Mutating a nanobody against a PAAR domain-containing protein

The target is a PAAR domain-containing protein from Pseudomonadota, and the sequence shown may be just one domain of it.

Target sequence: MSYGIAVVGLDAAGGSQLGGGQGWFSVDGQPAVLIGDAVAGHGLPPHSPSPSMVQGSSWLTLDGEPVCRAGHAASCGHGSSGRPWFTLPD

Starting nanobody, numbered sequentially along the chain: DVQLVESGGGLVQPGGSLRLSCAASESISSLYLMAWYRQGPGEQRELVAVINSGGQAVYADSVKGRFTISRDNAKNMVYLLMSNLRPEDTAVYYCNRDERGPWGQGTQVTVSS

Backbone model:
């Protein structure tokens, strides 16, 4: 199984991916999302005020930080979307 | 452990081209991701390009449009074609699956007039 890399703004985990972990590696013109990156608040706690990504790839890191992909969870429990044209393994 | 041996580096002038090669000790067809990293003087090693088993590739912003990663699973080779080279591309280049290592000795690329 393979899943698309998650990027700032174009992807969401219930709320929009906000990024902030790095700004030098982009896909579709937006920075790739890392574990620990914020997700926009969306609804009642724990979906607000600001969930964060809590899962990341064991296969791809940027400066030692795992990259997130479709299906990786935020702290609120939502899974992220991802860019379908560049996929990472399970 | 997969052993990876980098080659093809050298001294080039700005605007020049090089093709780096990475020879793997075992079949890369089972390796979902292959990547090139580089480490400049006094810098941390950073990802330059990554290619997945489907042949899809993504690049660091600083090299987009100038570098091309490719893989030849039949030959167990990964390549990095570097074009329009700049002095800031000067680094030791490594191929690997991720940042975890182990790392080879790398191949030195020096871009200088």
């Amino acid at each position: 199984m393979s899943y698309g890399i998650a990027v700032v703004g174009l992807d969401a985990a219930g709320g929009s991916q906000l990024g902030g972990g790095q700004g030098w590696f982009s896909v579709d013109g937006q920075p790739a999302v890392l574990i620990g990156d914020a997700v926009a608040g969306h609804g009642l706690p724990p979906h607000s005020p600001s969930p964060s990504m809590v899962q990341g790839s064991s296969w791809l890191t940027l400066d030692g930080e795992p990259v997130c992909r479709a299906g990786h969870a935020a702290s609120c429990g939502h899974g992220s979307s991802g860019r379908p044209w560049f996929t990472l393994p399970d | 452990d997969v052993q990876l041996v980098e080659s093809g580096g050298g001294l080039v002038q700005p605007g020049g081209s090089l093709r780096l090669s990475c020879a793997a000790s075992e079949s890369i067809s089972s390796l979902y991701l292959m990547a090139w990293y580089r480490q400049g003087p006094g810098e941390q090693r950073e990802l330059v390009a990554v290619i997945n088993s489907g042949g899809q590739a993504v690049y660091a912003d600083s090299v987009k449009g100038r570098f091309t990663i490719s893989r030849d699973n039949a030959k167990n080779m990964v390549y990095l074609l570097m074009s329009n080279l700049r002095p800031e591309d000067t680094a030791v280049y490594y191929c690997n699956r991720d940042e975890r290592g182990p790392w080879g000795q790398g191949t030195q690329v020096t871009v200088s007039s």

All structures and binding outcomes here come from computation, and none has been measured.

The first mutation is p.Leu33Gly, in the binder's CDR1: predicted binding is down against the incumbent, the best design so far. Leu33 rests against the target's Trp59, Leu88 and Pro89, and without it the model cannot place the binder reliably. Glycine has no side chain and loosens the backbone, so it probably leaves this hydrophobic patch uncovered.

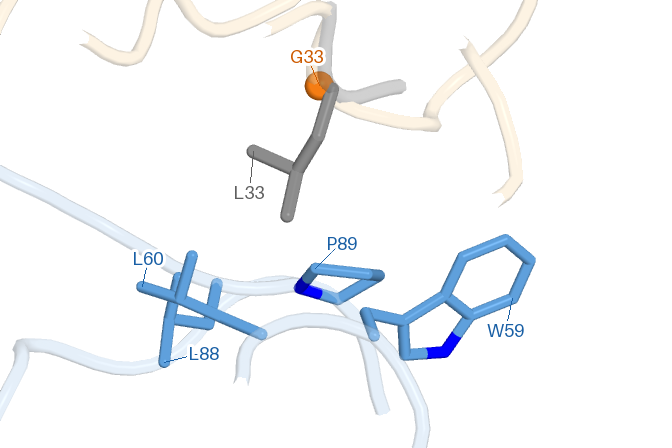
The p.Leu33Gly mutant laid onto the earlier pose, with the old side chain in gray, the new residue in orange, and target Trp59, Leu60, Leu88 and Pro89 in blue. The close-ups each come from a single predicted structure, whose polar contacts are dashed; the text follows the consensus of the predictions, so the two can differ.

For p.Tyr32Pro, next door in CDR1, the prediction is a far looser binder than the incumbent. Tyr32 lies along the target's Thr87, Leu88 and Pro89 and hydrogen-bonds to Thr87, including its backbone. The mutant has no dependable binding geometry. Proline removes the aromatic ring and constrains the loop, and either could be responsible.

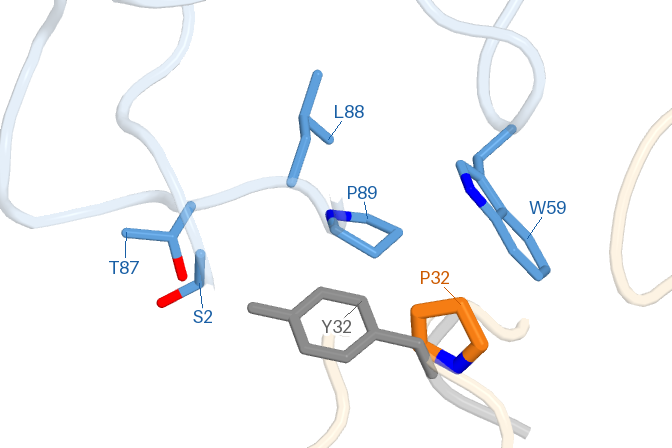
The p.Tyr32Pro mutant laid onto the earlier pose, near target Ser2, Trp59, Thr87, Leu88 and Pro89.

The p.Ala57Gln mutant is a keeper, predicted to bind the target better, and it becomes the incumbent. This CDR2 position only grazes the target's Trp85 and Phe86, whether it holds alanine or the longer, polar glutamine. The contacts do not explain the gain.

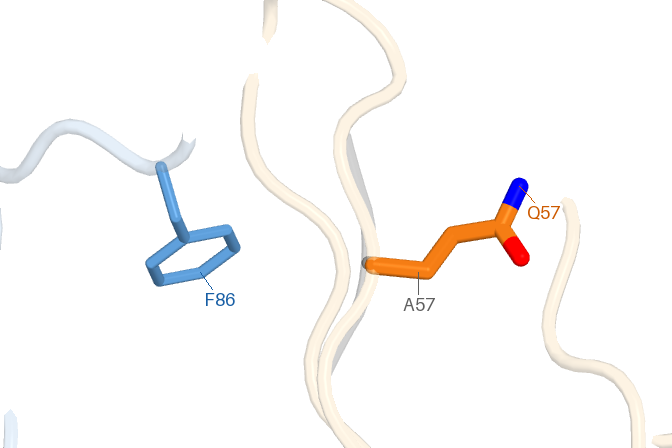
The p.Ala57Gln mutation beside target Phe86.

With p.Val58Ser in CDR2, modelled binding falls far below the incumbent's. Val58 nestles among the target's Phe25, Val27, Trp85 and Phe86, and the serine mutant finds no convincing fit. A small hydroxyl side chain probably fills too little of this greasy pocket and gives up water for little in return.

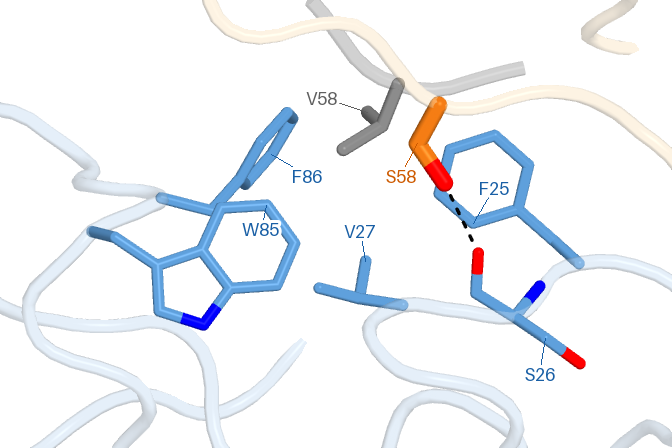
The p.Val58Ser mutation with target Phe25, Ser26, Val27, Trp85 and Phe86.

For p.Asp98Glu in CDR3, the prediction is a tighter binder, which takes over as the incumbent. Aspartate hardly reaches the target's Trp59, whereas glutamate, one methylene longer, leans against it. Elsewhere, binder Arg100 gains contact with Trp59, binder Glu99 gains a hydrogen bond to the backbone of target Thr61, and binder Asp61 gains contact with target Phe25. The extra reach may help CDR3 settle, although the link is uncertain.

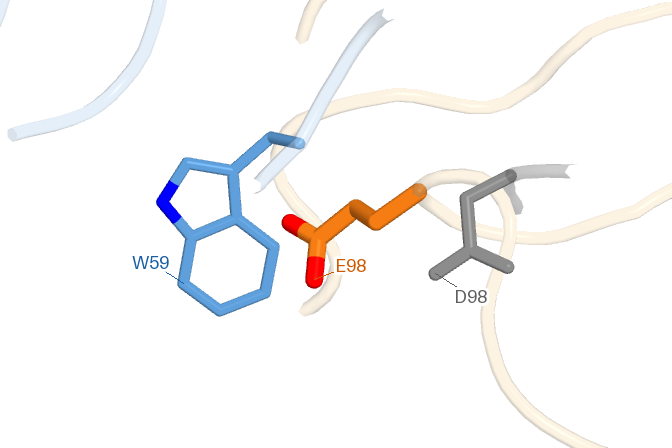
The p.Asp98Glu mutation beside target Trp59.

The p.Tyr59Leu mutant brings neither gain nor loss in predicted binding, so the incumbent stays. In CDR2, the binder's Tyr59 brushes the target's Phe25 and Ser26, while leucine makes no lasting contact. Binder Leu47, Val50 and Asn52 pick up interactions with target Trp24, Phe25 and Thr87, respectively. Binder Leu33, Val58 and Ala60 lose theirs with target Pro89, Trp85 and Phe25. These shifts may roughly cancel.

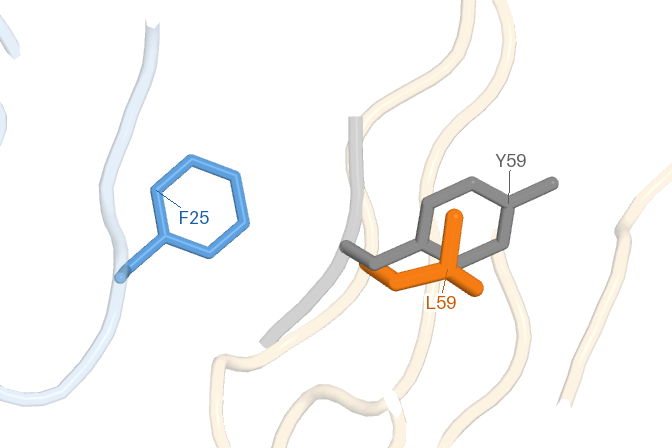
The p.Tyr59Leu mutation near target Phe25.

With p.Tyr59Ile at the same site, computed binding is sharply down, and no reliable complex emerges. Losing tyrosine's light touch on the target cannot explain this, since leucine loses it too. Isoleucine branches closer to the backbone and might disturb this stretch of the binder, but the contacts offer no evidence.

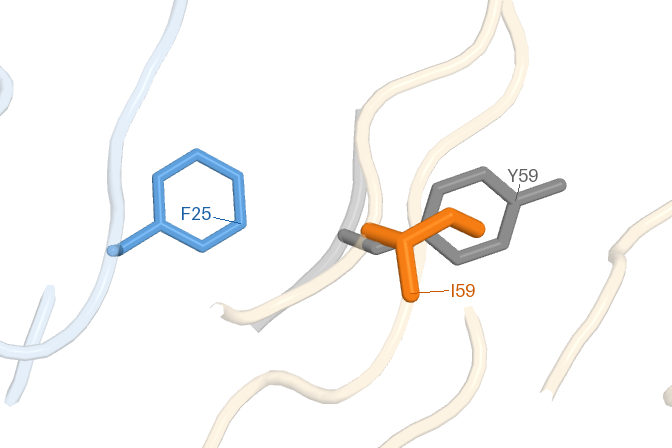
The p.Tyr59Ile mutation near target Phe25.

For p.Val58Asn, the model expects a far looser binder than the incumbent. Valine's contacts with the target's Phe25, Val27, Trp85 and Phe86 give way to an uncertain placement. Asparagine is closer to valine in size than serine is, which suggests that polarity is itself a problem in this pocket.

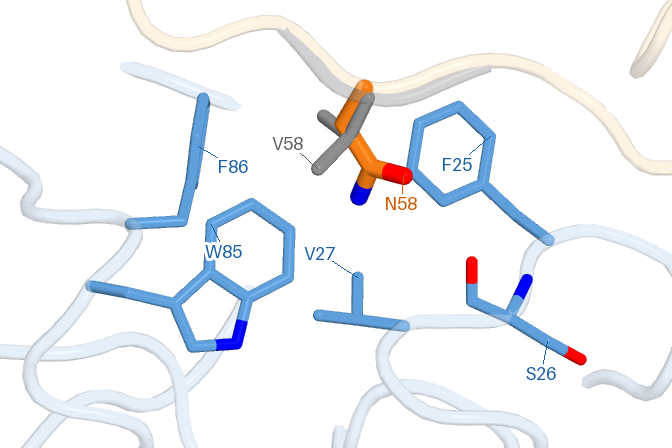
The p.Val58Asn mutant laid onto the earlier pose, with target Phe25, Ser26, Val27, Trp85 and Phe86.

The p.Val58Ile mutant is one to keep, with better predicted binding, and is the new incumbent. Isoleucine meets the same target residues as valine: Phe25, Val27, Trp85 and Phe86. It stays hydrophobic and branched while adding a carbon, so it probably fills the pocket more completely. The gain comes even though binder Gln56 loses a hydrogen bond to the backbone of target Thr87.

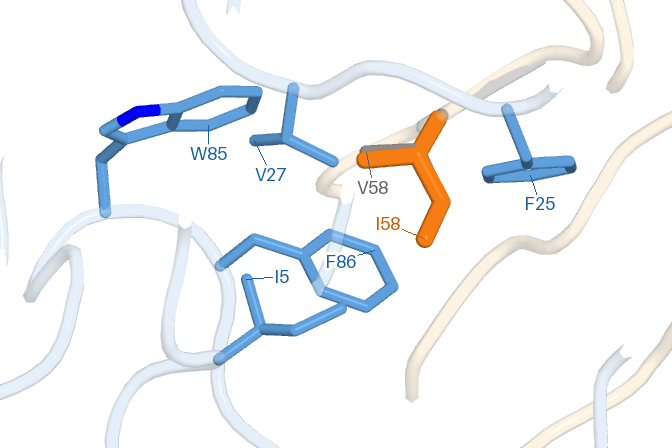
The p.Val58Ile mutation with target Ile5, Phe25, Val27, Trp85 and Phe86.

With p.Val50Ile, also in CDR2, predicted binding drops steeply. Val50 touches the target's Phe86, and isoleucine reaches Phe25 and Leu60 as well, but binder Leu47 loses its contact with target Leu62. The added carbon may crowd a site that is already full. The same substitution can thus have opposite effects at different positions, and more contacts need not mean a better fit.

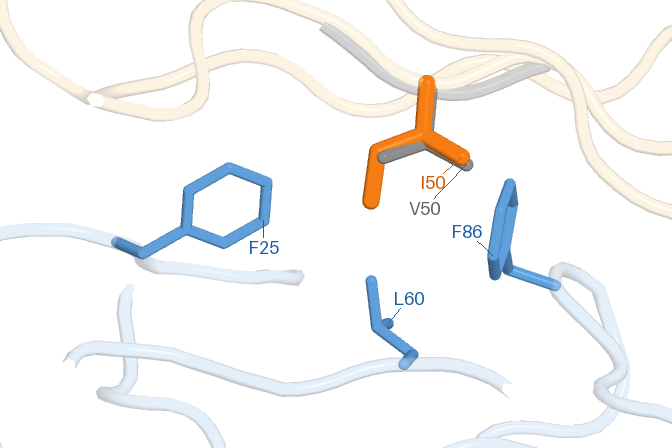
The p.Val50Ile mutation with target Phe25, Leu60 and Phe86.

For p.Arg100Met in CDR3, the modelled binder is on par with the incumbent, and the mutation is not carried forward. Both side chains lie against the target's Trp59. A long, flexible chain seems to suffice here, with or without a positive charge.

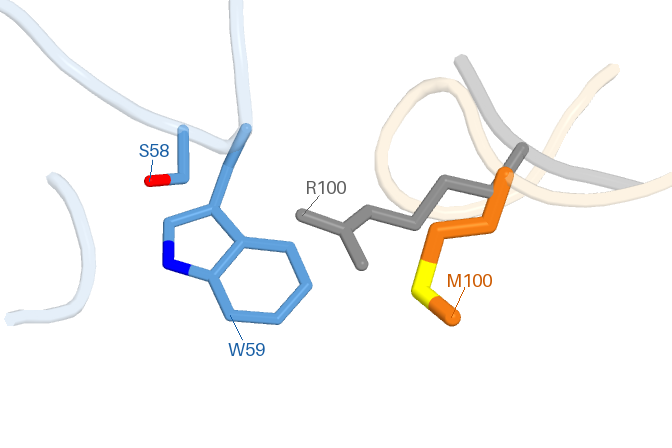
The p.Arg100Met mutation beside target Ser58 and Trp59.

The p.Tyr32Arg mutant is dropped, as it is predicted to bind far worse. In the incumbent, Tyr32 covers the target's Ser2, Thr87, Leu88 and Pro89 and hydrogen-bonds to Thr87. With arginine, the binder's position becomes doubtful. Length and hydrogen-bond donors apparently cannot replace a rigid ring on this surface.

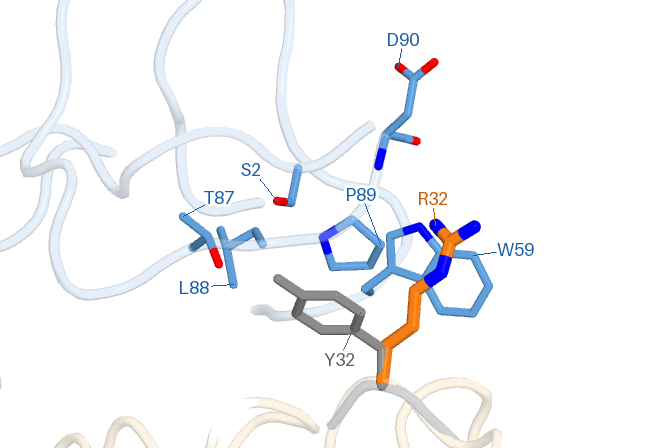
The p.Tyr32Arg mutant laid onto the earlier pose, near target Ser2, Trp59, Thr87, Leu88, Pro89 and Asp90.

With p.Gln56Ser in CDR2, expected binding is far below the incumbent's. Gln56 stretches across the target's Trp85 and Phe86, and the serine mutant does not settle into a trustworthy complex. Both residues are polar, so the likelier cause is that serine is too short to cover those rings.

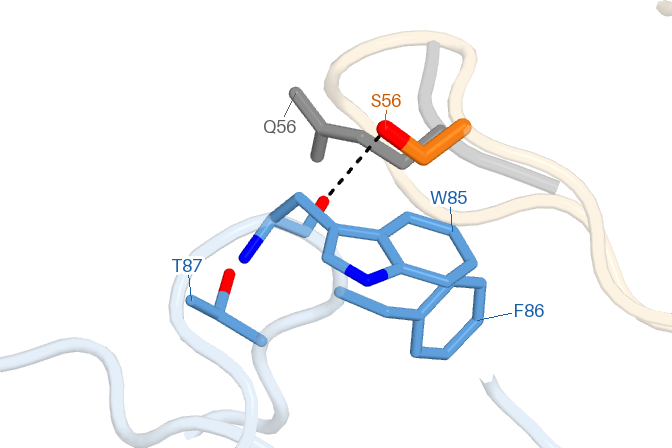
The p.Gln56Ser mutation with target Trp85, Phe86 and Thr87.

For p.Tyr32Phe, the prediction is a binder about level with the incumbent, which keeps its tyrosine. Phenylalanine preserves the contacts with the target's Ser2, Thr87, Leu88 and Pro89 but gives up the hydrogen bond to Thr87. Binder Glu99 also loses its packing against target Thr61. The ring appears to matter more than the hydroxyl.

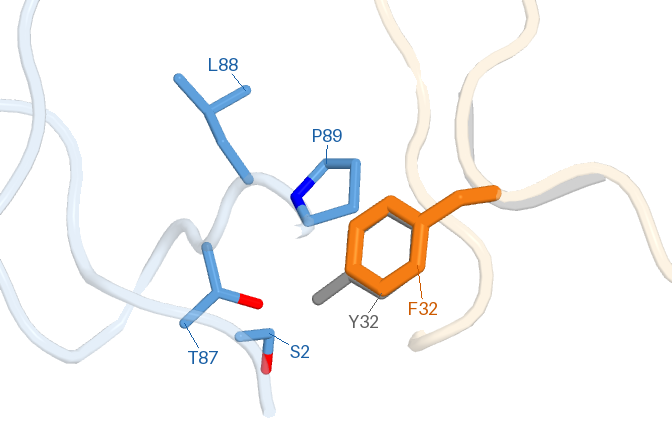
The p.Tyr32Phe mutation with target Ser2, Thr87, Leu88 and Pro89.

The p.Tyr32Leu mutant is set aside, with far weaker predicted binding and no well-defined complex. Leucine is hydrophobic like phenylalanine, but smaller and not flat. Together with the proline and arginine results, this suggests that the target surface from Thr87 to Pro89 calls specifically for an aromatic ring.

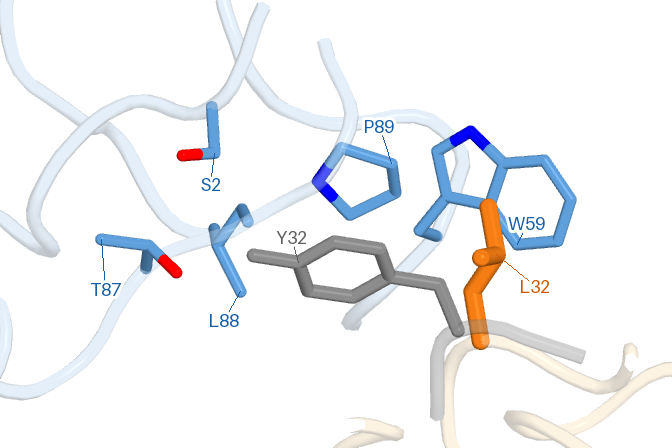
The p.Tyr32Leu mutation near target Ser2, Trp59, Thr87, Leu88 and Pro89.

With p.Glu98Asp, which restores the starting residue, predicted binding is flat, and the incumbent retains Glu98. Aspartate again only skims the target's Trp59. Binder Glu99 loses its packing against target Leu60 and Thr61 and its hydrogen bond to the Thr61 backbone. That these losses cost so little casts doubt on how much glutamate contributes now that the binder carries Ile58.

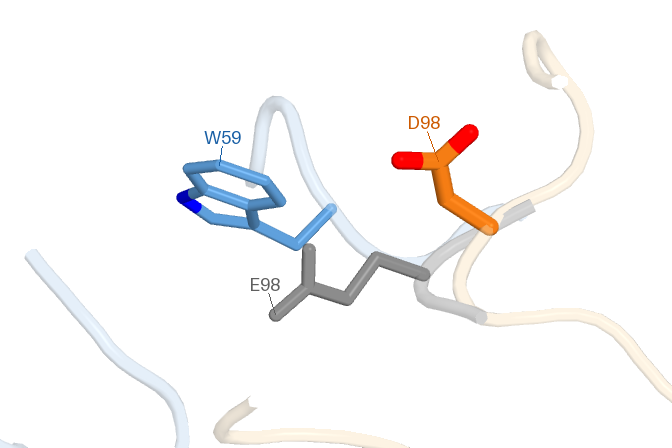
The p.Glu98Asp mutation beside target Trp59.

For p.Tyr59Met, the computed outcome is a looser binder than the incumbent. Methionine, like tyrosine, makes only glancing contact with the target's Phe25 and Ser26. Binder Ile58 loses target Trp85, and binder Ala60 loses target Phe25. The leucine mutant absorbs similar losses, though with gains elsewhere, so this position may act indirectly by arranging its neighbors.

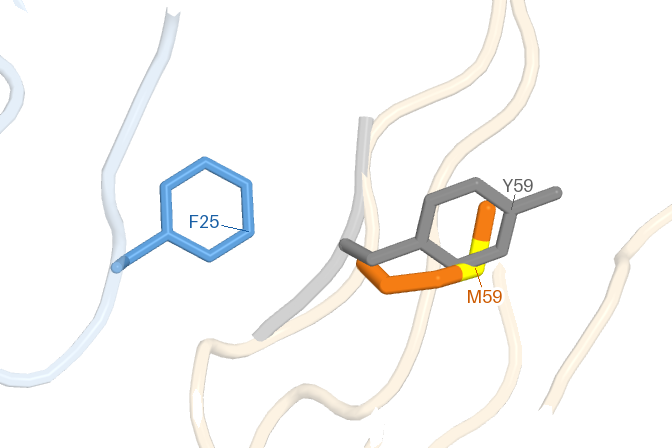
The p.Tyr59Met mutation near target Phe25.

The p.Asn52Leu mutant is discarded, being predicted to bind the target far worse. In CDR2, Asn52 sits against the target's Phe86 and hydrogen-bonds to the backbone of Thr87. With leucine, no credible binding mode is found. It is similar in size but cannot form that bond, and probably leaves a polar backbone group without a partner.

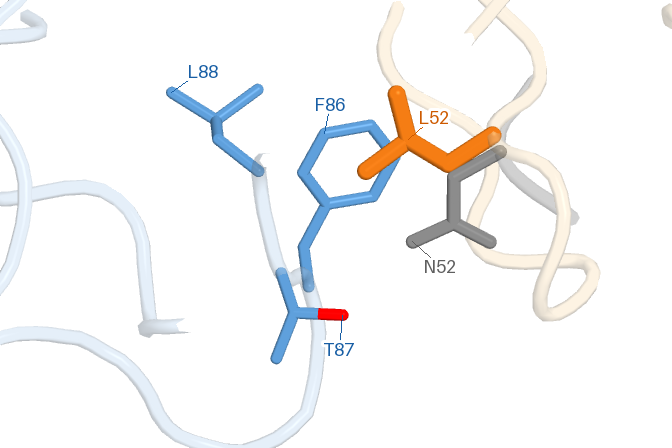
The p.Asn52Leu mutant laid onto the earlier pose, with target Phe86, Thr87 and Leu88.

The best design overall carries p.Ala57Gln, p.Val58Ile and p.Asp98Glu. It is predicted to bind far better than the starting nanobody, and its interface is modelled with confidence.

Final sequence: DVQLVESGGGLVQPGGSLRLSCAASESISSLYLMAWYRQGPGEQRELVAVINSGGQQIYADSVKGRFTISRDNAKNMVYLLMSNLRPEDTAVYYCNREERGPWGQGTQVTVSS

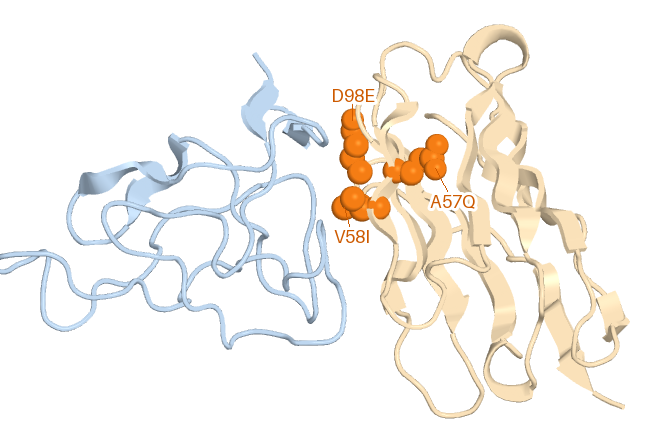
The final complex, with the target in pale blue, the binder in pale orange and the side chains that differ from the start as orange spheres.

Against this target, the predictions favor well-fitted hydrophobic side chains backed by hydrogen bonds to the target's backbone. Binder position 58 needs a nonpolar residue, best isoleucine among those tried, for the pocket of target Phe25, Val27, Trp85 and Phe86. Binder position 32 needs an aromatic ring over target Thr87 to Pro89, with Leu33 beside it. Around target Phe86, the predictions favor the binder's compact Val50, hydrogen-bonding Asn52 and long Gln56, along with Gln57 for reasons that remain unclear.

CDR3 is more forgiving: next to target Trp59, either acidic residue serves at binder position 98 in the final design, and arginine or methionine at 100. Binder Glu99 and the framework residues Leu47, Ala60, Asp61 and Lys64 also contact the target, but their importance is untested. The predictions argue against polar residues at binder position 58, nonaromatic ones at 32, shortening 33 or 56, extra bulk at 50, leucine at 52, and isoleucine or methionine at 59.